Substitutions in a minibinder against a Hint domain

The target was a Hedgehog/Intein (Hint) domain-containing protein from Alphaproteobacteria, possibly just one domain of it.

Target sequence: MPILDIFDDHHNGLTGPICGGFDVTPDDATDLPQMTRGVMVGSVGDVAVVLKSGDAITLPALSPGVIYPVRITRVLATGTTASGIKGLI

The 93-residue starting design: DNIREEILNLLNMMENGDPELSYEVTLDKVDLILEMISKKKKRDGNPKLNMKILRIMVAAMALAAAYFKAGGPTPAIKARAKALKARLKKVFQ

Structure prediction before any mutation:
Amino acid sequence: MPILDIFDDHHNGLTGPICGGFDVTPDDATDLPQMTRGVMVGSVGDVAVVLKSGDAITLPALSPGVIYPVRITRVLATGTTASGIKGLI
Amino acid sequence: DNIREEILNLLNMMENGDPELSYEVTLDKVDLILEMISKKKKRDGNPKLNMKILRIMVAAMALAAAYFKAGGPTPAIKARAKALKARLKKVFQ
Repeated sequence: MPILDIFDDHHNGLTGPICGGFDVTPDDATDLPQMTRGVMVGSVGDVAVVLKSGDAITLPALSPGVIYPVRITRVLATGTTASGIKGLI
Repeated sequence: DNIREEILNLLNMMENGDPELSYEVTLDKVDLILEMISKKKKRDGNPKLNMKILRIMVAAMALAAAYFKAGGPTPAIKARAKALKARLKKVFQ
């Protein structure tokens, strides 16, 4: 339920660095545009990732409607079954 | 052991509903723990142990997601936190 019109004025406007997110296309060879501060999925599934630690690991059975507090640098195509993946920053 | 203590602290905060645990505090803790795992991996190269620790961290991150969706600890979240603490103790024995 919306509480209020959010376009009040620019005095508190949309502040930088909290910006939201980007669509993820899983790709074994390409790093994400930014390291994430969160991940969401559009469908239930696994998300194979490279973590900040440099380790490749599968995040099993992620659910839509949940924000996962993970620091990842890449989403791999191999091992990823979830769709609609969003990286949050 | 700093890694064990940091993971244990995060799990305890979720189990107890610590009011200081916010999404940003959780990210700061996750960030610190992942950096510590990276340094340990470079230092001693025990890949079997390192993977066990990392799997516990993945489970802890998923538990934190459930914690924030629920708005605090539920009985299921408390049980999951206790189970992860037991796994953590076993890994570091």

Nothing was measured in a lab, so the structures and outcomes here are all computed predictions.

The binder sat on the target with helices 2 and 3. On helix 2, Y23, T26 and L27 gathered around target P69, while L34 and S38 rested against target S53. Salt bridges joined binder E24 to target R37, binder D31 to target K52 and R71, and binder K41 to target D55. From helix 3, L54, V58, M61 and A65 lay along a mostly hydrophobic stretch that included target L51, I57, L59, Y68 and V70.

Each candidate carried a binder substitution and was compared with the current lead, initially the starting design.

1. L54I changed a helix 3 leucine that lay against target L51, D55 and I57. Binding was evaluated for the variant, and the substitution was predicted to neither help nor hurt. Isoleucine reached the same residues, with small rearrangements around target S53. The patch seemed to accept either shape of this hydrophobic side chain, and L54 stayed.

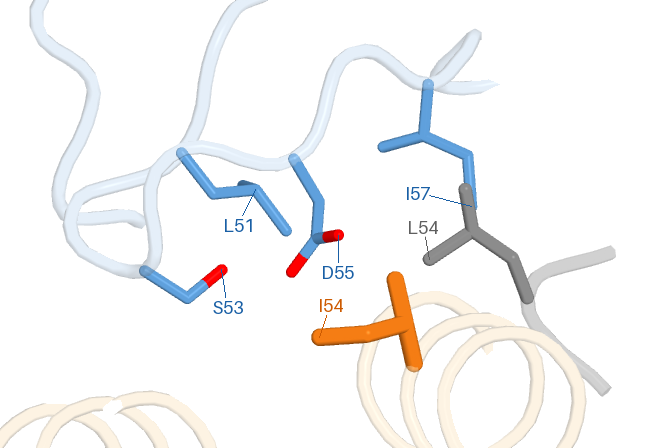
L54I with target L51, S53, D55 and I57; close-ups show the old side chain in gray, the new one in orange and target residues in blue. These views use one predicted model apiece and draw its polar contacts as dashes; only those that persist from model to model count as bonds in the text.

2. L34R replaced the helix 2 leucine resting on target S53. The predicted interaction with the target suffered badly. The variant could not be placed with confidence, so its contacts are unknown. A long, positive side chain may have been hard to accommodate near target L51 and the already positive K52 and R71. Leucine was kept.

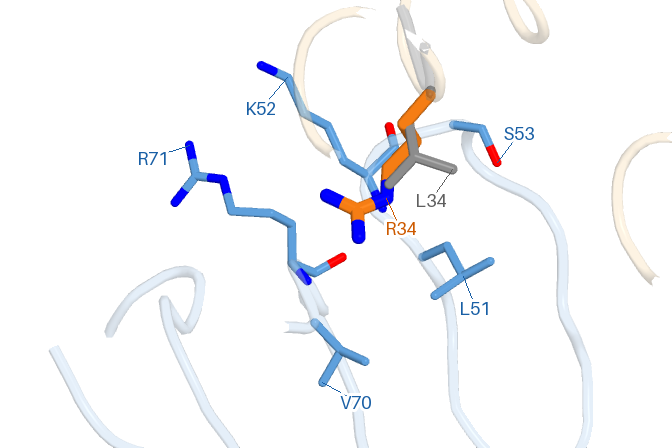
L34R with target L51, K52, S53, V70 and R71, the variant laid onto the earlier design's pose.

3. A62S added a hydroxyl to a helix 3 alanine that only grazed target Y68. With this substitution, binding was expected to be comparable. Serine grazed Y68 in the same way, probably too lightly for its polarity to matter, and the current lead stood.

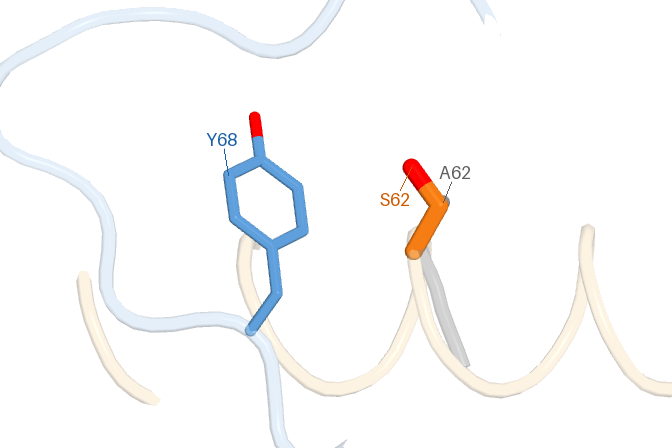
A62S beside target Y68.

4. E35D shortened a helix 2 glutamate that had no consistent contact with the target. The variant looked like neither a better nor a worse binder than the current lead in the prediction. Aspartate did form a salt bridge with target K52, but exposed charge pairs often gain little because water competes for both partners. It was not adopted.

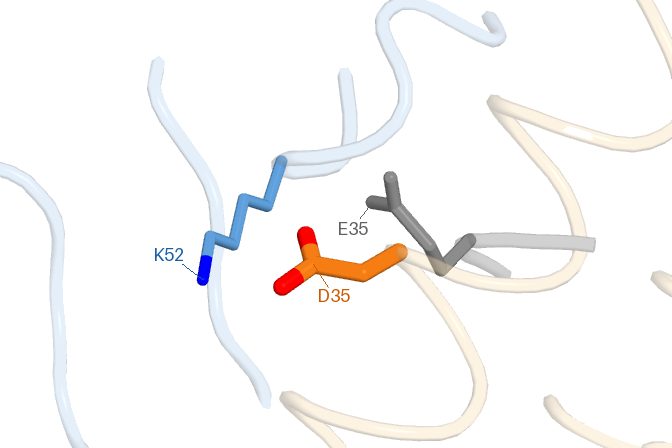
E35D beside target K52.

5. Y23W enlarged the helix 2 tyrosine that hydrogen-bonded to the backbone of target R37 and lay against I67 and P69. The mutant was classed as strongly affinity-reducing in the prediction. Tryptophan touched target I18, I67, Y68 and P69, but the hydrogen bond disappeared, as did binder L34's contact with target S53. The wider ring apparently could not make up for the tyrosine's particular fit, so Y23 stayed.

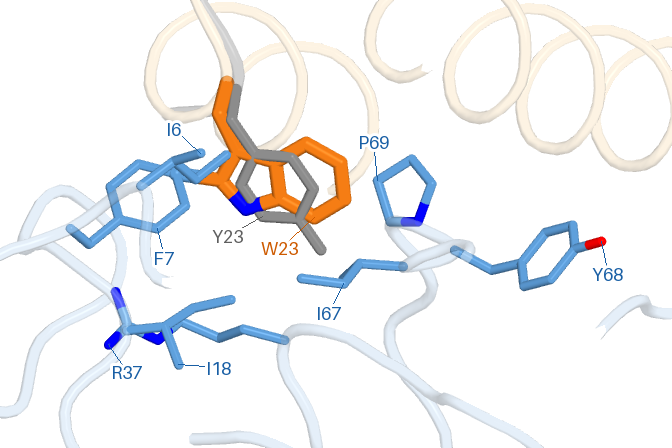
Y23W with target I6, F7, I18, R37, I67, Y68 and P69, the old binder laid onto the new pose.

6. M14I swapped a helix 1 methionine that did not engage the target. When binding was modelled, the substitution neither helped nor hurt. Isoleucine also stayed clear of the target, which probably explains the indifference, and it was not carried forward.

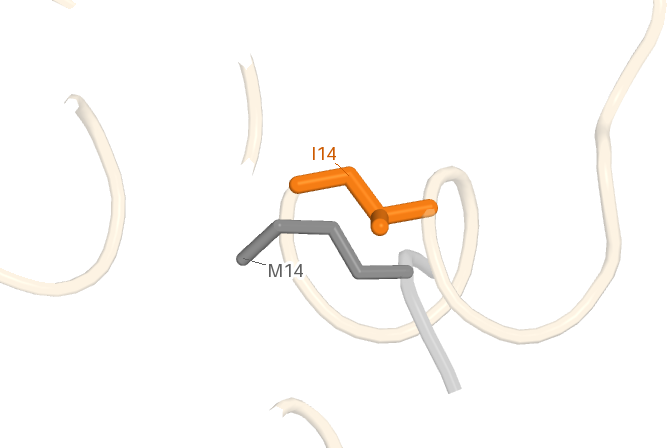
M14I, with no target residue close enough to draw.

7. Y23M put a flexible, nonaromatic side chain in place of the tyrosine that met target R37, I67 and P69. The modelled interaction suffered heavily. Methionine only brushed I67 and P69 and made no hydrogen bond, while binder L27 and L34 lost touch with target R71 and S53, respectively. Hydrophobicity alone did not seem to be enough here, and tyrosine was retained.

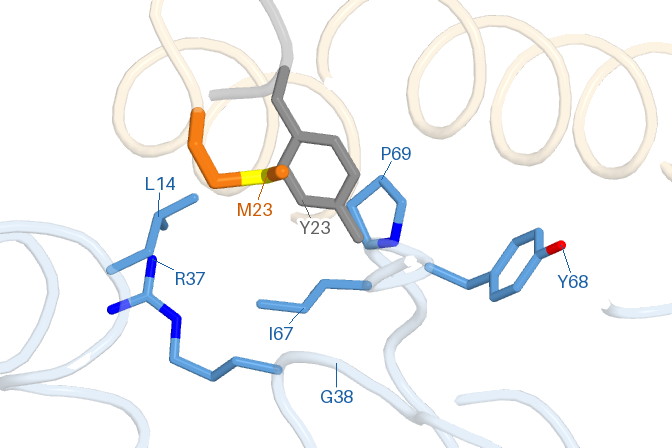
Y23M with target L14, R37, G38, I67, Y68 and P69.

8. N16Q lengthened a helix 1 asparagine with no regular partner on the target. Predicted binding was comparable to that of the current lead. Glutamine found no partner either, as might be expected of a conservative change away from the interface, and N16 stayed.

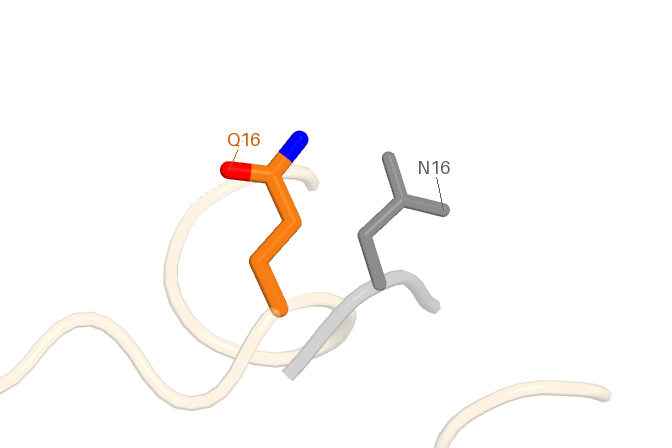
N16Q, with no target residue near enough to show.

9. A64F placed an aromatic ring on helix 3, where alanine had just skimmed target P69. The variant looked neither stronger nor weaker as a predicted binder. Phenylalanine settled against P69, as did binder M61, and binder L34 traded target S53 for L51. There was evidently room for the ring, but the extra packing brought no clear benefit and the substitution was dropped.

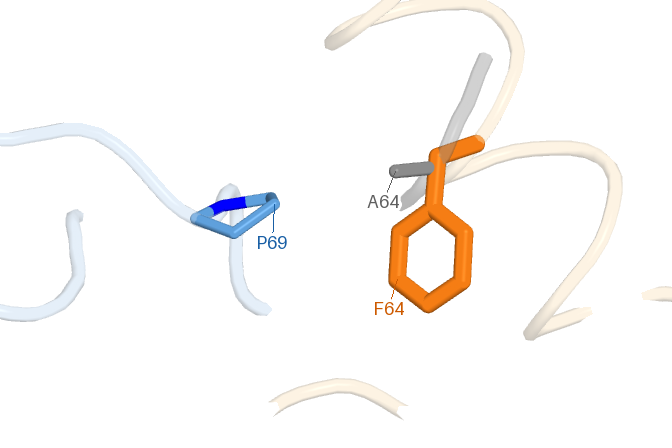
A64F beside target P69.

10. D1S removed the acidic side chain from the binder's first residue, in a loop with no steady hold on the target. The prediction classed this mutant as affinity-enhancing. Serine made no steady contact either, so the contacts do not explain the gain. The D1S variant became the current lead.

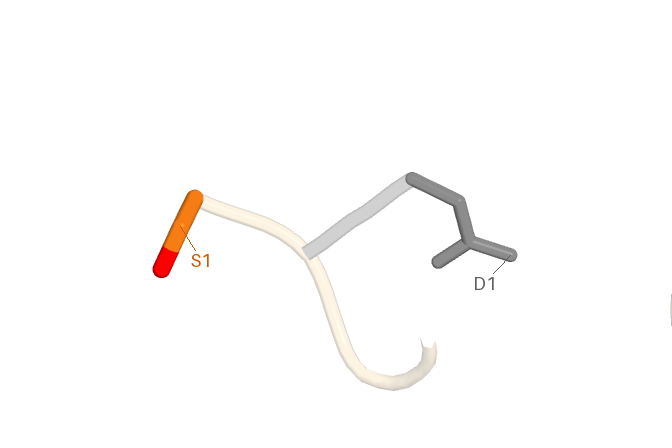
D1S, the old binder laid onto the new pose, with no target residue close enough to draw.

11. Y23H offered a smaller, polar ring where tyrosine bonded to the backbone of target R37 and packed against I67 and P69. The substitution hurt computed binding, though less severely than tryptophan or methionine had. Histidine kept the hydrogen bond and the P69 contact but touched target I18 instead of I67, and binder D31 and S38 lost packing against target K52 and S53. Together, the variants suggested that both the hydrogen bond and tyrosine's shape mattered, and Y23 remained.

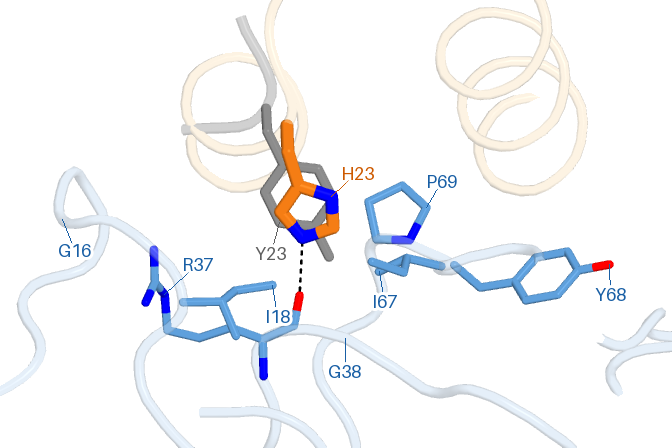
Y23H with target G16, I18, R37, G38, I67, Y68 and P69.

12. E24D shortened a helix 2 glutamate that, in the current lead, only just reached target R37. The predicted interaction was essentially unaffected. Aspartate made a salt bridge with R37, so either acid appeared to suit this positive neighborhood. Glutamate was kept.

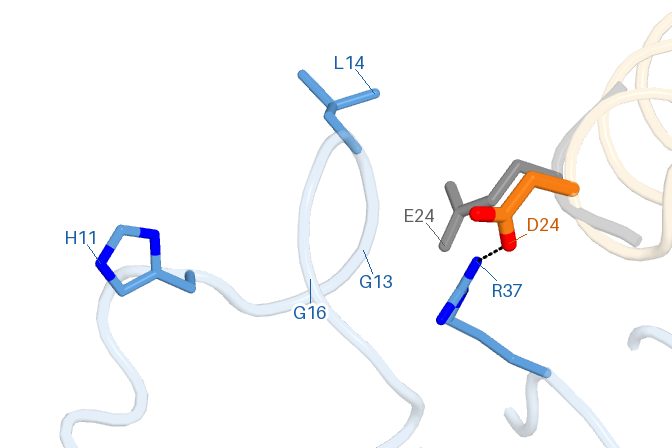
E24D with target H11, G13, L14, G16 and R37.

13. L27R introduced a positive charge on helix 2, where leucine lay against target R37 and P69. Binding was predicted to be comparable. Arginine packed against target P69 and R71, despite sitting near the like charges of R37 and R71, and the pose shifted. Binder V30 gained target V70 and binder L34 gained L51 and L59, while binder Y23, T26 and D31 each gave up some packing. These gains may have offset the costs, and the current lead was unchanged.

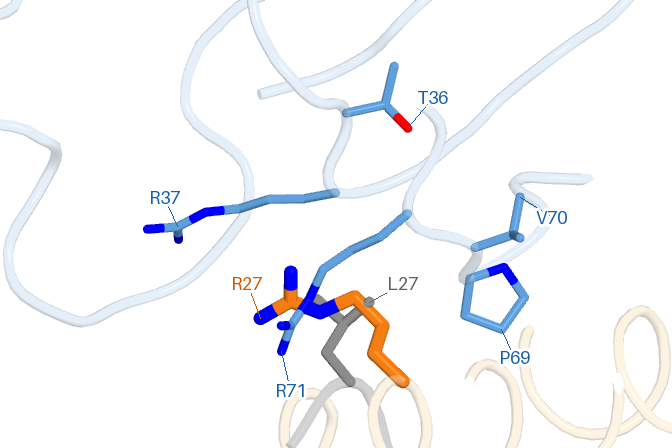
L27R with target T36, R37, P69, V70 and R71.

14. L8E turned a helix 1 leucine with no lasting target contact into an acid. As modelled, the variant looked like no better or worse a binder than the current lead. Glutamate likewise stayed off the interface, which presumably let even this large chemical change pass. It was not taken forward.

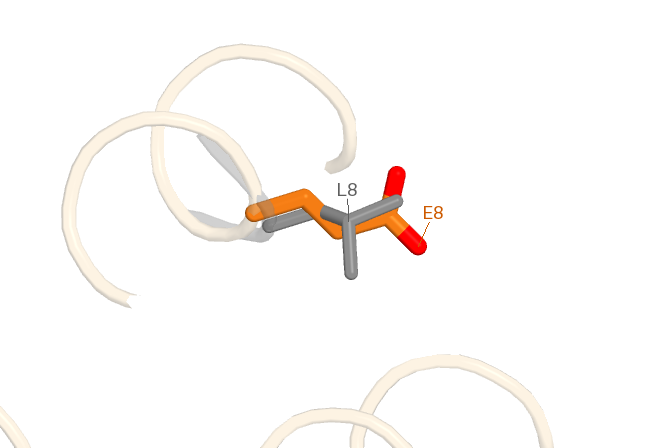
L8E, with no target residue within drawing range.

15. P47E replaced a helix 3 proline that had no stable contact with the target. This mutant was classed as affinity-enhancing in the prediction. Glutamate made no stable contact itself, but the pose shifted. Binder Y23 packed against target R37 instead of I67, binder E24 gained a salt bridge with target R71, and binder L27 reached target V70, while binder D31 let go of target K52. Removing proline's backbone constraint may have let the helices seat differently. D1S+P47E became the current lead.

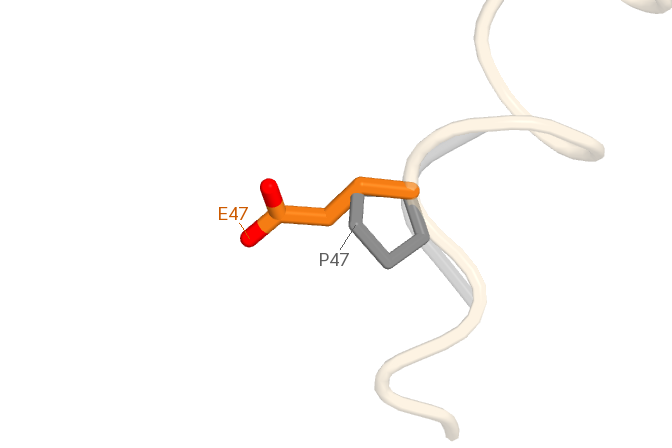
P47E, the old binder laid onto the new pose, with no target residue close enough to draw.

16. A64K put a long, positive side chain where the helix 3 alanine lightly touched target P69. Binding was modelled again, and the substitution neither helped nor hurt. Lysine lay against P69, probably through its hydrocarbon stem. As with phenylalanine, added bulk at this position seemed tolerated but unrewarded, so alanine stayed.

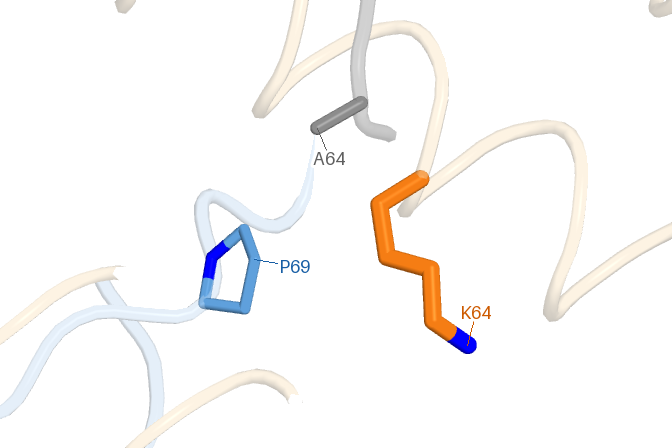
A64K beside target P69.

17. I37V trimmed a helix 2 isoleucine that packed against target I57 in the current lead. The predicted interaction suffered. Valine lost I57 and only grazed target D55, and the pose shifted. Binder Y23 went back to target I67 from packing against R37, and binder E24 lost its salt bridges to target R37 and R71. Bridges from binder D31 to target K52 and from binder K41 to target D55 returned but did not compensate. Isoleucine's extra carbon probably helped hold the newer pose, and it was kept.

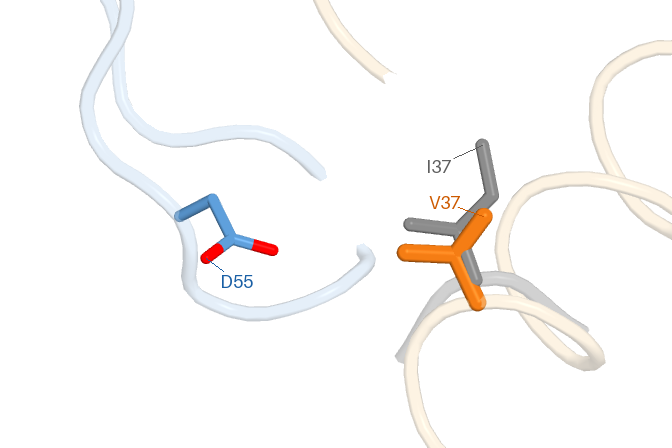
I37V beside target D55, the old binder laid onto the new pose.

The best design overall was D1S+P47E, predicted to bind far better than the start and with a confidently modelled interface. Neither substituted residue held a steady contact with the target, so both gains appeared to be indirect.

Final sequence: SNIREEILNLLNMMENGDPELSYEVTLDKVDLILEMISKKKKRDGNEKLNMKILRIMVAAMALAAAYFKAGGPTPAIKARAKALKARLKKVFQ

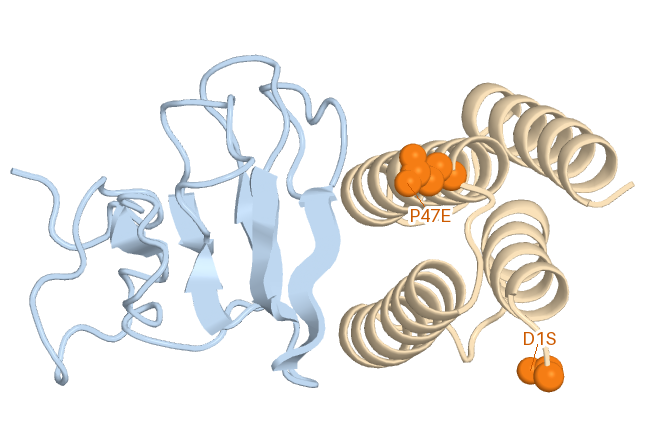
The final complex, with the target in pale blue, the binder in pale orange and the side chains that differ from the start as orange spheres.

For this target, the predictions favored tyrosine at binder position 23, hydrogen-bonded to the backbone of target R37 and packed against R37 and P69. They also favored hydrophobic residues farther along helix 2, with L34 against target L51 and L59, and I37 against target I57. Binder L27, V30, L54, V58 and M61 completed the nonpolar face across target I57, L59, P60, L62 and Y68 to V70. Of these, position 27 tolerated arginine and position 54 tolerated isoleucine, while the others were not varied.

Around that face, the final model paired the acidic binder residues E24, D28 and D31 with target R71, E24 also with target R37, and binder K42 with target D55. Away from direct contact, the predictions preferred serine at position 1 and glutamate at 47.

The substitutions to avoid, by these predictions, were tryptophan, methionine or histidine at 23, arginine at 34 and valine at 37. Extra bulk at 64 and new salt bridges from aspartate at 24 or 35 brought no predicted gain.